The starting design is a 91-residue helical minibinder against a CENP-V/GFA domain-containing protein from Aspergillus. Every structure and outcome here is a computed prediction, and none rests on a binding measurement.

Target sequence: MPLSGHCLCKAVTYTVDVDAPLIVGYDHCDDCQRQSGSTYSLVAVVPKDKLTVKGPIKKWSGTGSSGHAVHRLFCSDCGSPIAHDPDAAPEIIALKAGTFDTEIKKNLKPDTEIWTVSKLPFCQEHLEKPFKNMPE

Starting design: NAEAIFRKLRRQFKAKGNAEGLFFLLVLRGLYKQAKSLSKNNRKEKRKYVKIMRKYAKHFMKEQKHSSKFTKESDKLVKKLLDLIEEEILQ

Co-folded model of the target and the binder:
């Protein structure tokens, strides 16, 4: 079944023609904290060519740690962050998983945690301690 | 087989503290699993996944070229992994 989601105001909608993301992870990157306005973000990495976006999407481009551009997509009407799109890995895109339809995001199973060098110290107490499905 | 090479690369990247390499393997494994889940008759879509995996790996290896955390053995293993994955998916 395809994945789907929308921004806060619902003017931006998207679908992903896959049954599940490639990975679902807690992203503690400083830039992602700033983009989301949260202490971390949950991201779902998908093949970019499977993503279809409709509505008033806008992007802002910065330079990532690799020296390549990272495009940060958001709804131009309500400001909801939708994705980040790194030129260093143009085959994939990281969706902000909180924008998935509620039934989809409720059933996500985060299986990784990235950029822990930037993780805020108080977040450690809120992570799932046993990883049932460690990456292998 | 492909799983053995995934494990060997994961151990090498973990030992070197290569976080970018560990992330690369997670994404690549995800692509591999999605391609394998396609029906045998859907070779056009399987070839698209193989193309994505090879391009993604090419970009990864380019970024790792000058990293002390990415060895000559890791480079050879990534290339071997891609060849094996392609064979498994397209058979």
């Amino acid at each position: 079944m395809p994945l789907s989601g929308h921004c806060l105001c619902k003017a931006v909608t998207y679908t992903v023609d896959v049954d599940a993301p490639l990975i679902v992870g807690y992203d503690h990157c400083d830039d992602c904290q700033r983009q989301s306005g949260s202490t971390y973000s949950l991201v779902a990495v998908v093949p970019k060519d499977k993503l279809t976006v409709k509505g008033p999407i806008k992007k802002w481009s910065g330079t990532g740690s690799s020296g390549h551009a990272v495009h940060r997509l958001f709804c131009s009407d309500c400001g909801s962050p939708i994705a980040h799109d790194p030129d260093a890995a143009p085959e994939i895109i990281a969706l902000k998983a909180g924008t998935f339809d509620t039934e989809i995001k409720k059933n996500l199973k985060p299986d990784t945690e990235i950029w822990t060098v930037s993780k805020l110290p108080f977040c450690q107490e809120h992570l799932e301690k046993p990883f049932k499905n460690m990456p292998e | 087989n492909a799983e053995a090479i995934f494990r060997k690369l994961r151990r090498q990247f973990k030992a070197k503290g290569n976080a970018e390499g560990l992330f690369f393997l997670l994404v690549l494994r995800g692509l591999y699993k999605q391609a394998k889940s396609l029906s045998k008759n859907n070779r056009k879509e399987k070839r698209k996944y193989v193309k994505i995996m090879r391009k993604y790996a090419k970009h990864f290896m380019k970024e790792q070229k000058h990293s002390s955390k990415f060895t000559k053995e890791s480079d050879k293993l990534v290339k071997k992994l891609l060849d094996l994955i392609e064979e498994e998916i397209l058979q």

Binder helix 2 lies across the target's strands, with F23 against target I23 and I114, L26 against T112, V27 against I92 and L31 against L22. Binder Q34 touches target V18 and L22 and hydrogen-bonds to the backbone of A20.

Helix 3 meets a more polar surface. Binder E45 forms a salt bridge with target K50, which binder Y49 also touches. Binder I52 and K55 lean on target E91, and Y56 rests on target A89 and I92. Binder H59 contacts target P90 and hydrogen-bonds to E91, while binder E63 hydrogen-bonds to target H68. All edits are to the binder.

## Design 1: Y56I+E63K

Y56I+E63K sharply decreases predicted affinity. I56 touches target E91 in place of A89 and I92, and K63 trades the hydrogen bond to target H68 for contact with A88. The binder shifts, and helix 2 loses target T112 and V18 while gaining M134. The tyrosine ring may help seat helix 3, though either edit could be responsible. The starting design remains the current lead.

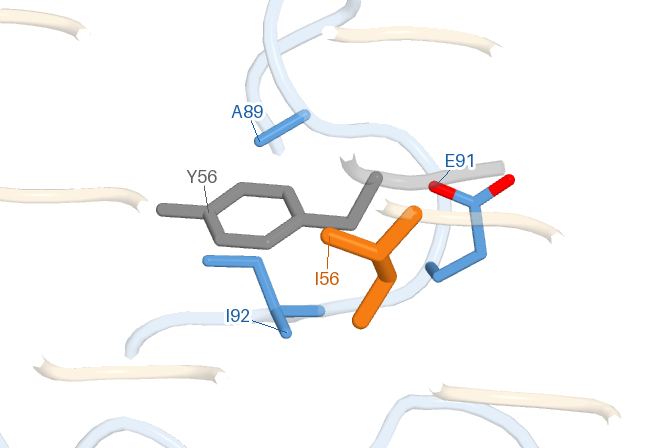
Y56I beside target A89, E91 and I92, with the old side chain in gray, the new one in orange and target residues in blue. Only one of the repeated predictions is pictured each time, with dashes for its possible hydrogen bonds; the discussion ignores those that don't recur across predictions.

## Design 2: L31M+H59S

With L31M+H59S, predicted affinity increases. M31 still rests on target L22, and S59 keeps the hydrogen bond to target E91 while giving up P90. Binder V27 moves from target I92 to I23 and V45, and binder E63 gains target A88, although packing on target T112 and V18 fades. A small serine may let helix 3 settle against the loop, but its effect cannot be separated from the methionine's. Both edits carry forward in the current lead.

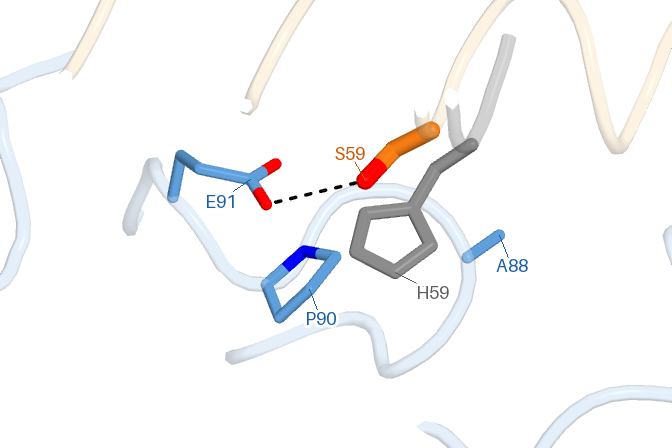
H59S beside target A88, P90 and E91.

## Design 3: K55G+S59N

Predicted affinity decreases with K55G+S59N. G55 has almost no contact with target E91, while N59 keeps its hydrogen bond there and adds target P90. Binder I52 and the Y56 backbone also gain contact with E91. Losing the lysine's packing, along with glycine's low helix propensity, may outweigh these additions.

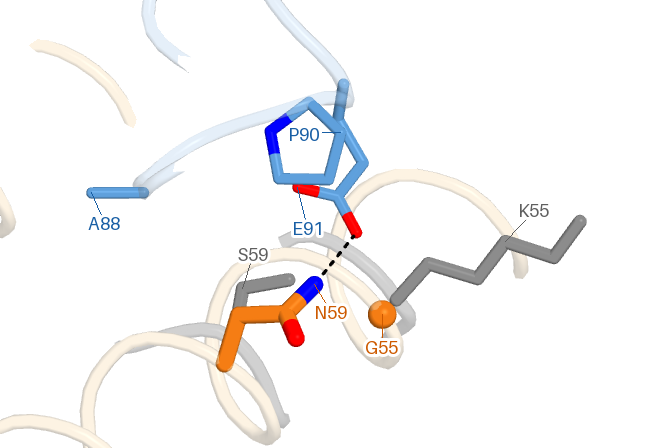
S59N and K55G with target A88, P90 and E91.

## Design 4: V27D+E63Y

V27D+E63Y brings a large decrease in predicted affinity. The binder cannot be placed reliably, so its new contacts are unknown. In the current lead, V27 sits on target I23 and V45, a hydrophobic patch where burying a carboxylate would probably be costly. E63Y also replaces the hydrogen-bond partner of target H68.

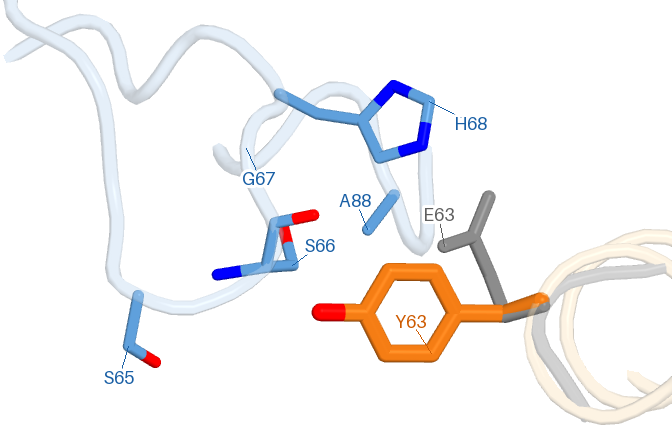
E63Y laid onto the earlier design's pose, near target S65, S66, H68 and A88.

## Design 5: R10F+I52K

The pair R10F+I52K decreases predicted affinity. On helix 1, R10 only grazes target E136, whereas F10 lies against target M134. I52 touches target D49 in the current lead, and K52 forms a salt bridge there while reaching target P47 and E91. These contacts look favorable and do not explain the result.

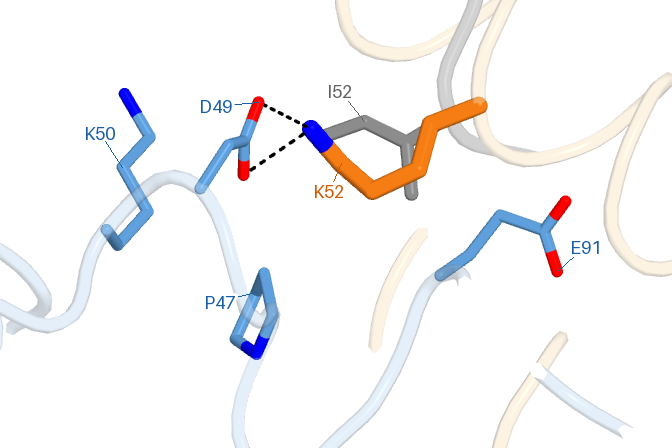
I52K among target P47, D49, K50 and E91.

## Design 6: R10H+S59N

For R10H+S59N, predicted affinity decreases. H10 reaches target F131, and N59 preserves the hydrogen bond to target E91. Elsewhere, binder V27 loses target V45 and binder E63 loses target A88, which suggests a poorer fit along helices 2 and 3.

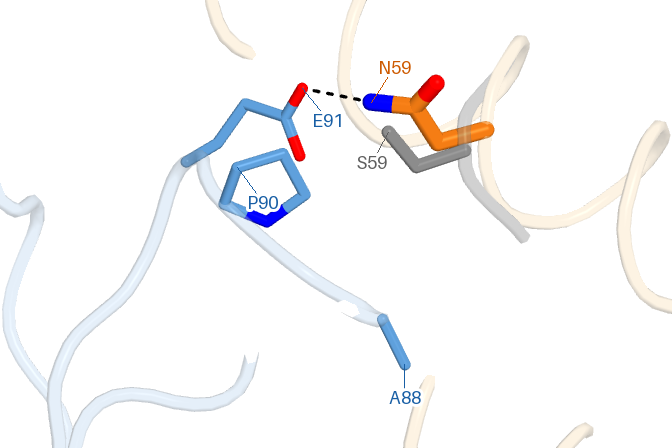
S59N next to target A88, P90 and E91.

## Design 7: Y49D+S59W

Predicted affinity decreases steeply with Y49D+S59W, and no dependable binding arrangement emerges. The edits remove a tyrosine that rests on target K50 and a serine that hydrogen-bonds to target E91. Tryptophan may be too bulky beside that loop, but this is inferred from the old contacts alone.

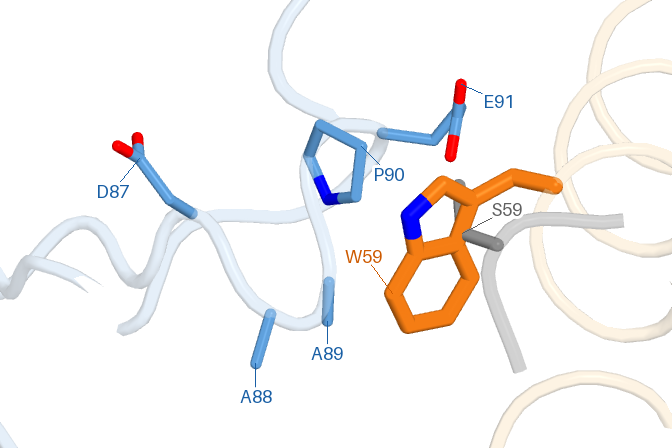
S59W with the target segment from D87 to E91.

## Design 8: A19G+F23L

A19G+F23L leaves predicted affinity essentially unchanged. Binder position 19 only skims the target with either residue. L23 leaves the phenylalanine's partners, target I23 and I114, for M134 and P135, and binder V27 adds target L22. One set of hydrophobic contacts appears to substitute for another. Design 2 remains the current lead.

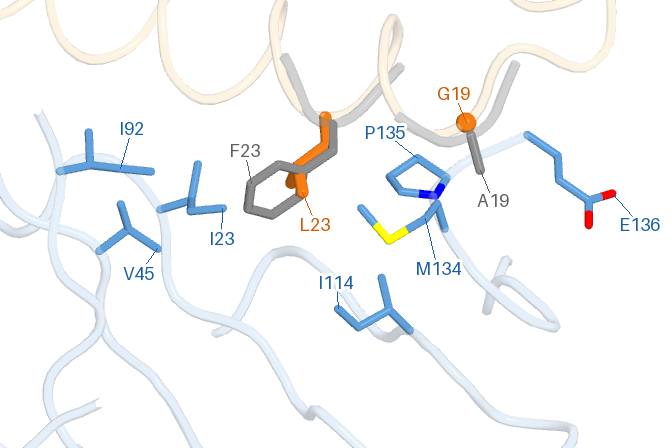
F23L and A19G with target I23, I114, M134 and P135.

## Design 9: L26V+S59R

L26V+S59R decreases predicted affinity by a wide margin. V26 makes firmer contact with target I23, and R59 touches target P90 and forms a salt bridge with E91. However, binder V27, Y56 and E63 lose target V45, I92 and A88, respectively. Accommodating the long arginine may cost more in surrounding packing than its salt bridge returns.

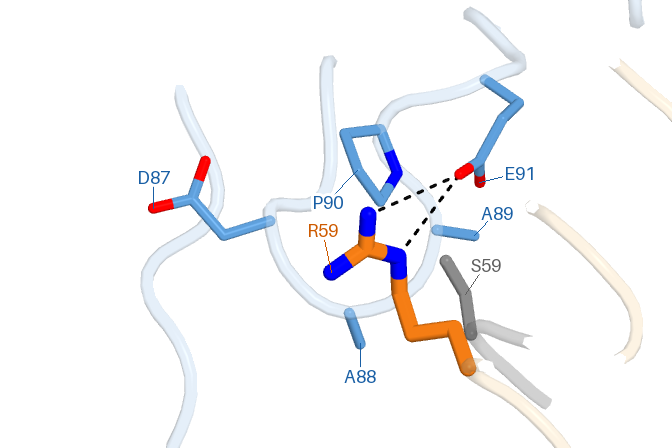
S59R alongside target D87, A88, A89, P90 and E91.

## Design 10: Q34H+K55S

A decrease in predicted affinity follows Q34H+K55S. In the current lead, Q34 hydrogen-bonds to the target backbone at A20 and P21, and H34 bonds to target D19 instead. S55 stays against target E91 and adds a hydrogen bond. The lost backbone bonds are one plausible cause, and the loss of positive charge beside E91 is another.

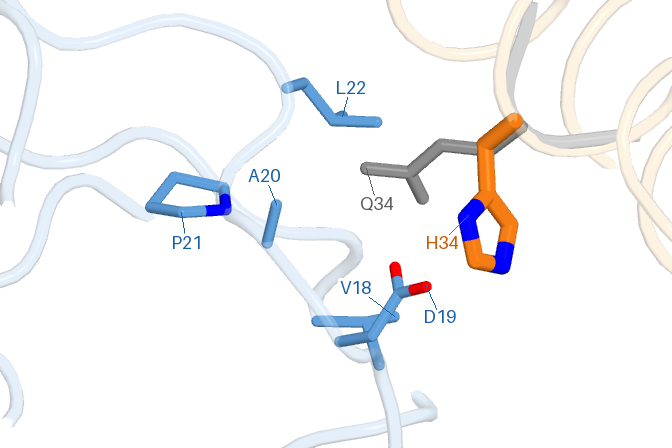
Q34H beside the target stretch from V18 to L22.

## Design 11: S59N+E63F

S59N+E63F decreases predicted affinity. N59 touches target P90 but no longer hydrogen-bonds to E91. F63 lies against target H68, D87 and A88 without the glutamate's bond to H68, and binder V27 regains target I92. The added packing apparently fails to make up for the changes along this polar edge.

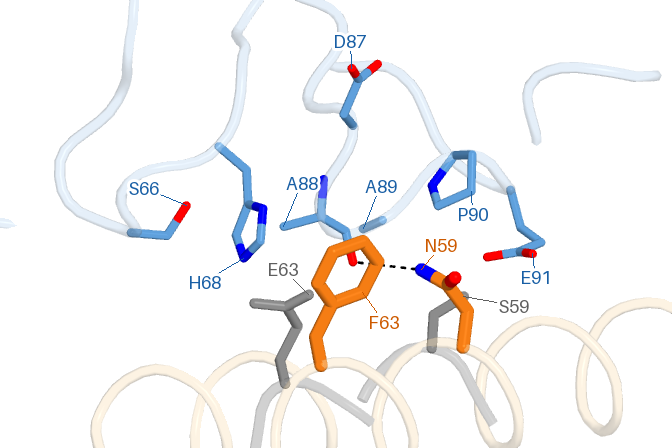
E63F and S59N near target H68, D87, A88, P90 and E91.

## Design 12: Y49T+K55E

With Y49T+K55E, predicted affinity decreases. The shorter T49 loses target K50 and finds no lasting partner. E55 still touches target E91, but now puts one carboxylate close to another. Lost packing and charge repulsion may both contribute.

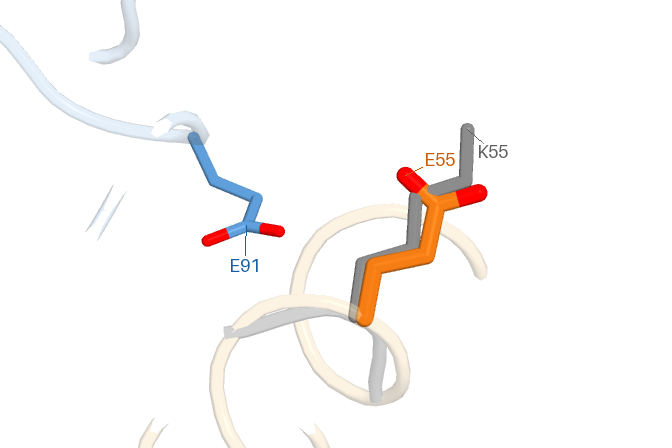
K55E next to target E91.

## Design 13: E45W+Y56R

E45W+Y56R greatly decreases predicted affinity, and the modelled complex is too uncertain to show new contacts. E45 lies near the like-charged target D17, but replacing it also removes the salt bridge to target K50. Y56R puts a charge where the ring covers target A89, E91 and I92. As in design 1, a large loss accompanies replacement of Y56, though neither design isolates it.

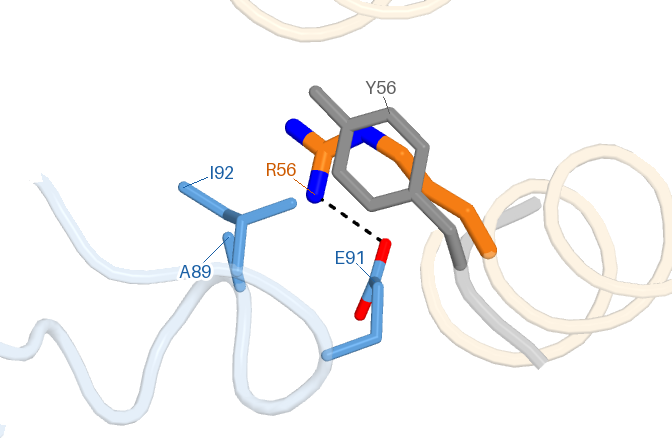
Y56R with target A89, E91 and I92.

## Design 14: R10F+L26M

Predicted affinity increases with R10F+L26M. Both old residues make only glancing contact. F10 now lies against target F131, M134 and E136, while M26 reaches target I23, D111, F131 and M134. Binder R7 gains target P135 and E136, and binder L22 gains target F131, extending the interface over the target's C-terminal loop.

Since R10F also appears in design 5, it does not guarantee a gain. Here the ring and the flexible methionine may work together around the same hydrophobic side chains. Both edits join L31M+H59S in the current lead.

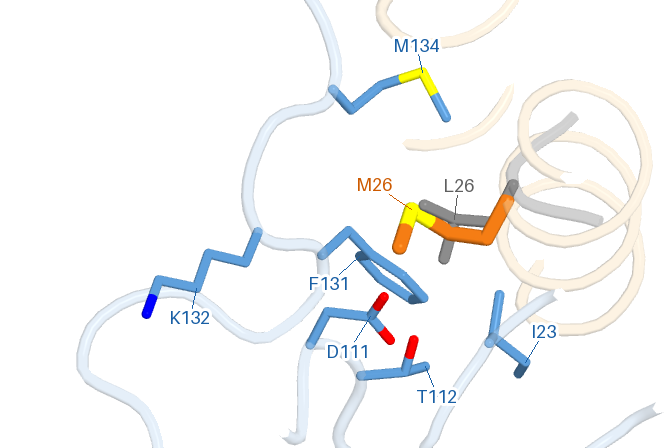
L26M among target I23, D111, T112, F131 and M134.

## Design 15: F10V+F23Y

F10V+F23Y produces a large decrease in predicted affinity. V10 loses all the phenylalanine's contacts. Y23 keeps target I23 but exchanges V45 and I114 for M134 and P135. Binder R7 lets go of the C-terminal loop, and binder L22 slides from target F131 to P135 and E136. Valine is probably too short to reach that loop, and the tyrosine hydroxyl may be unwelcome on the hydrophobic strands.

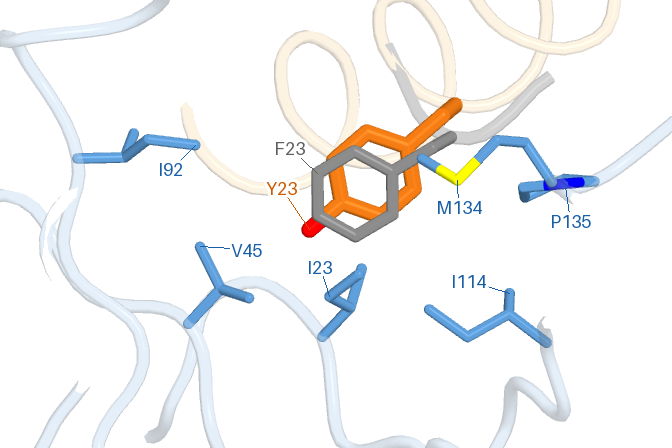
F23Y with target I23, V45, I114, M134 and P135.

## Design 16: K48Y+E63V

K48Y+E63V increases predicted affinity. K48 has no lasting partner, whereas Y48 lies against target D49 and K50 and hydrogen-bonds to D49. V63 keeps target A88 and gives up H68, so that hydrogen bond appears dispensable. Binder I52 gains target P47 and E91, binder Y49 loses target K50, and binder M26 trades target I23 and D111 for T112. The new tyrosine contact is a plausible source of the gain, though neither edit is tested alone. Both enter the current lead.

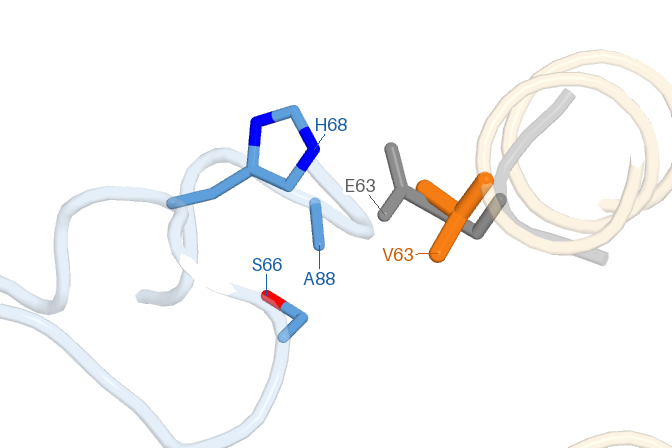
E63V near target S66, H68 and A88.

## Design 17: R11A+Y48T

Predicted affinity decreases sharply with R11A+Y48T. A11 loses only a faint contact with target E136. T48 loses target D49 and merely brushes K50, which binder Y49 contacts again. Farther away, binder F23 loses target V45 and I114, and binder M26 loses target F131. This fits a role for Y48 in seating the whole binder, although R11A may contribute.

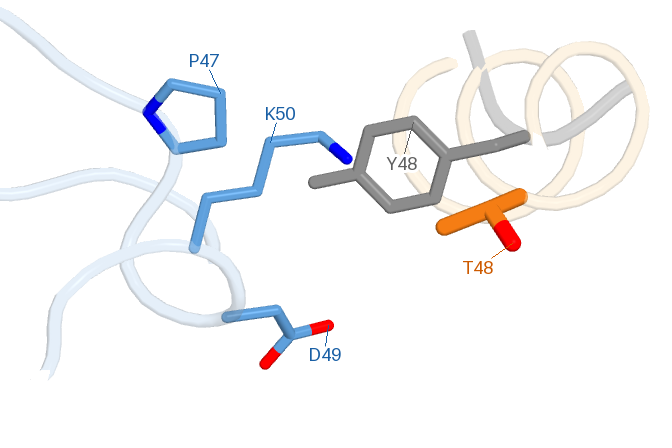
Y48T beside target P47, D49 and K50.

## The overall lead and what the target favors

Design 16 is the best overall, with predicted affinity far above that of the starting design. It carries R10F+L26M+L31M+K48Y+H59S+E63V.

Final sequence: NAEAIFRKLFRQFKAKGNAEGLFFLMVLRGMYKQAKSLSKNNRKEKRYYVKIMRKYAKSFMKVQKHSSKFTKESDKLVKKLLDLIEEEILQ

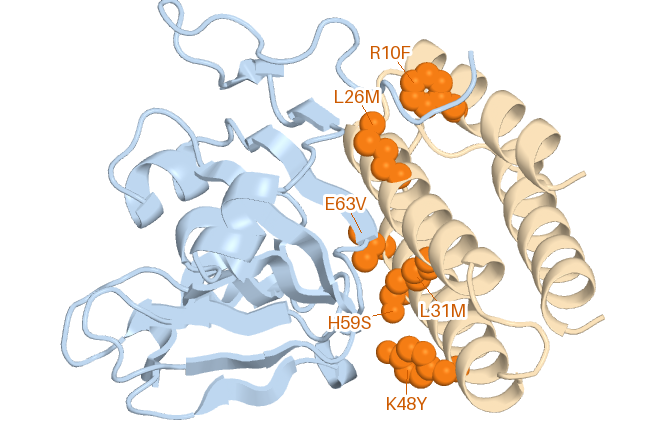
The whole final complex, with the target in pale blue, the binder in pale orange and side chains that differ from the start as orange spheres.

The predictions favor a hydrophobic center on helix 2, with binder F23 and V27 over target I23, V45 and I92, and binder M31 on target L22. Leucine is tolerated at binder position 23 alongside A19G. Large nonpolar side chains at binder positions 10 and 26, here phenylalanine and methionine together, extend this surface onto target F131 and M134. Binder Q34 supplies an amide for the target backbone at A20 and P21.

On helix 3, the favored arrangement pairs binder E45 with target K50, Y48 with target D49 and K50, I52 with target P47 and E91, and Y56 with target A89 and I92. Target E91 is best served by a lysine at binder position 55 and a small hydrogen-bonding serine at 59. A compact valine suffices at 63.

Because the edits come in pairs, preferences at single positions remain inferences. The predictions disfavor charge at binder positions 27 and 56, an acid at 55, tyrosine at 23, side chains larger than serine at 59, aromatics at 63, and removal of the rings at 10, 48 and 56. They also give no support to adding a salt bridge at the expense of existing hydrophobic packing.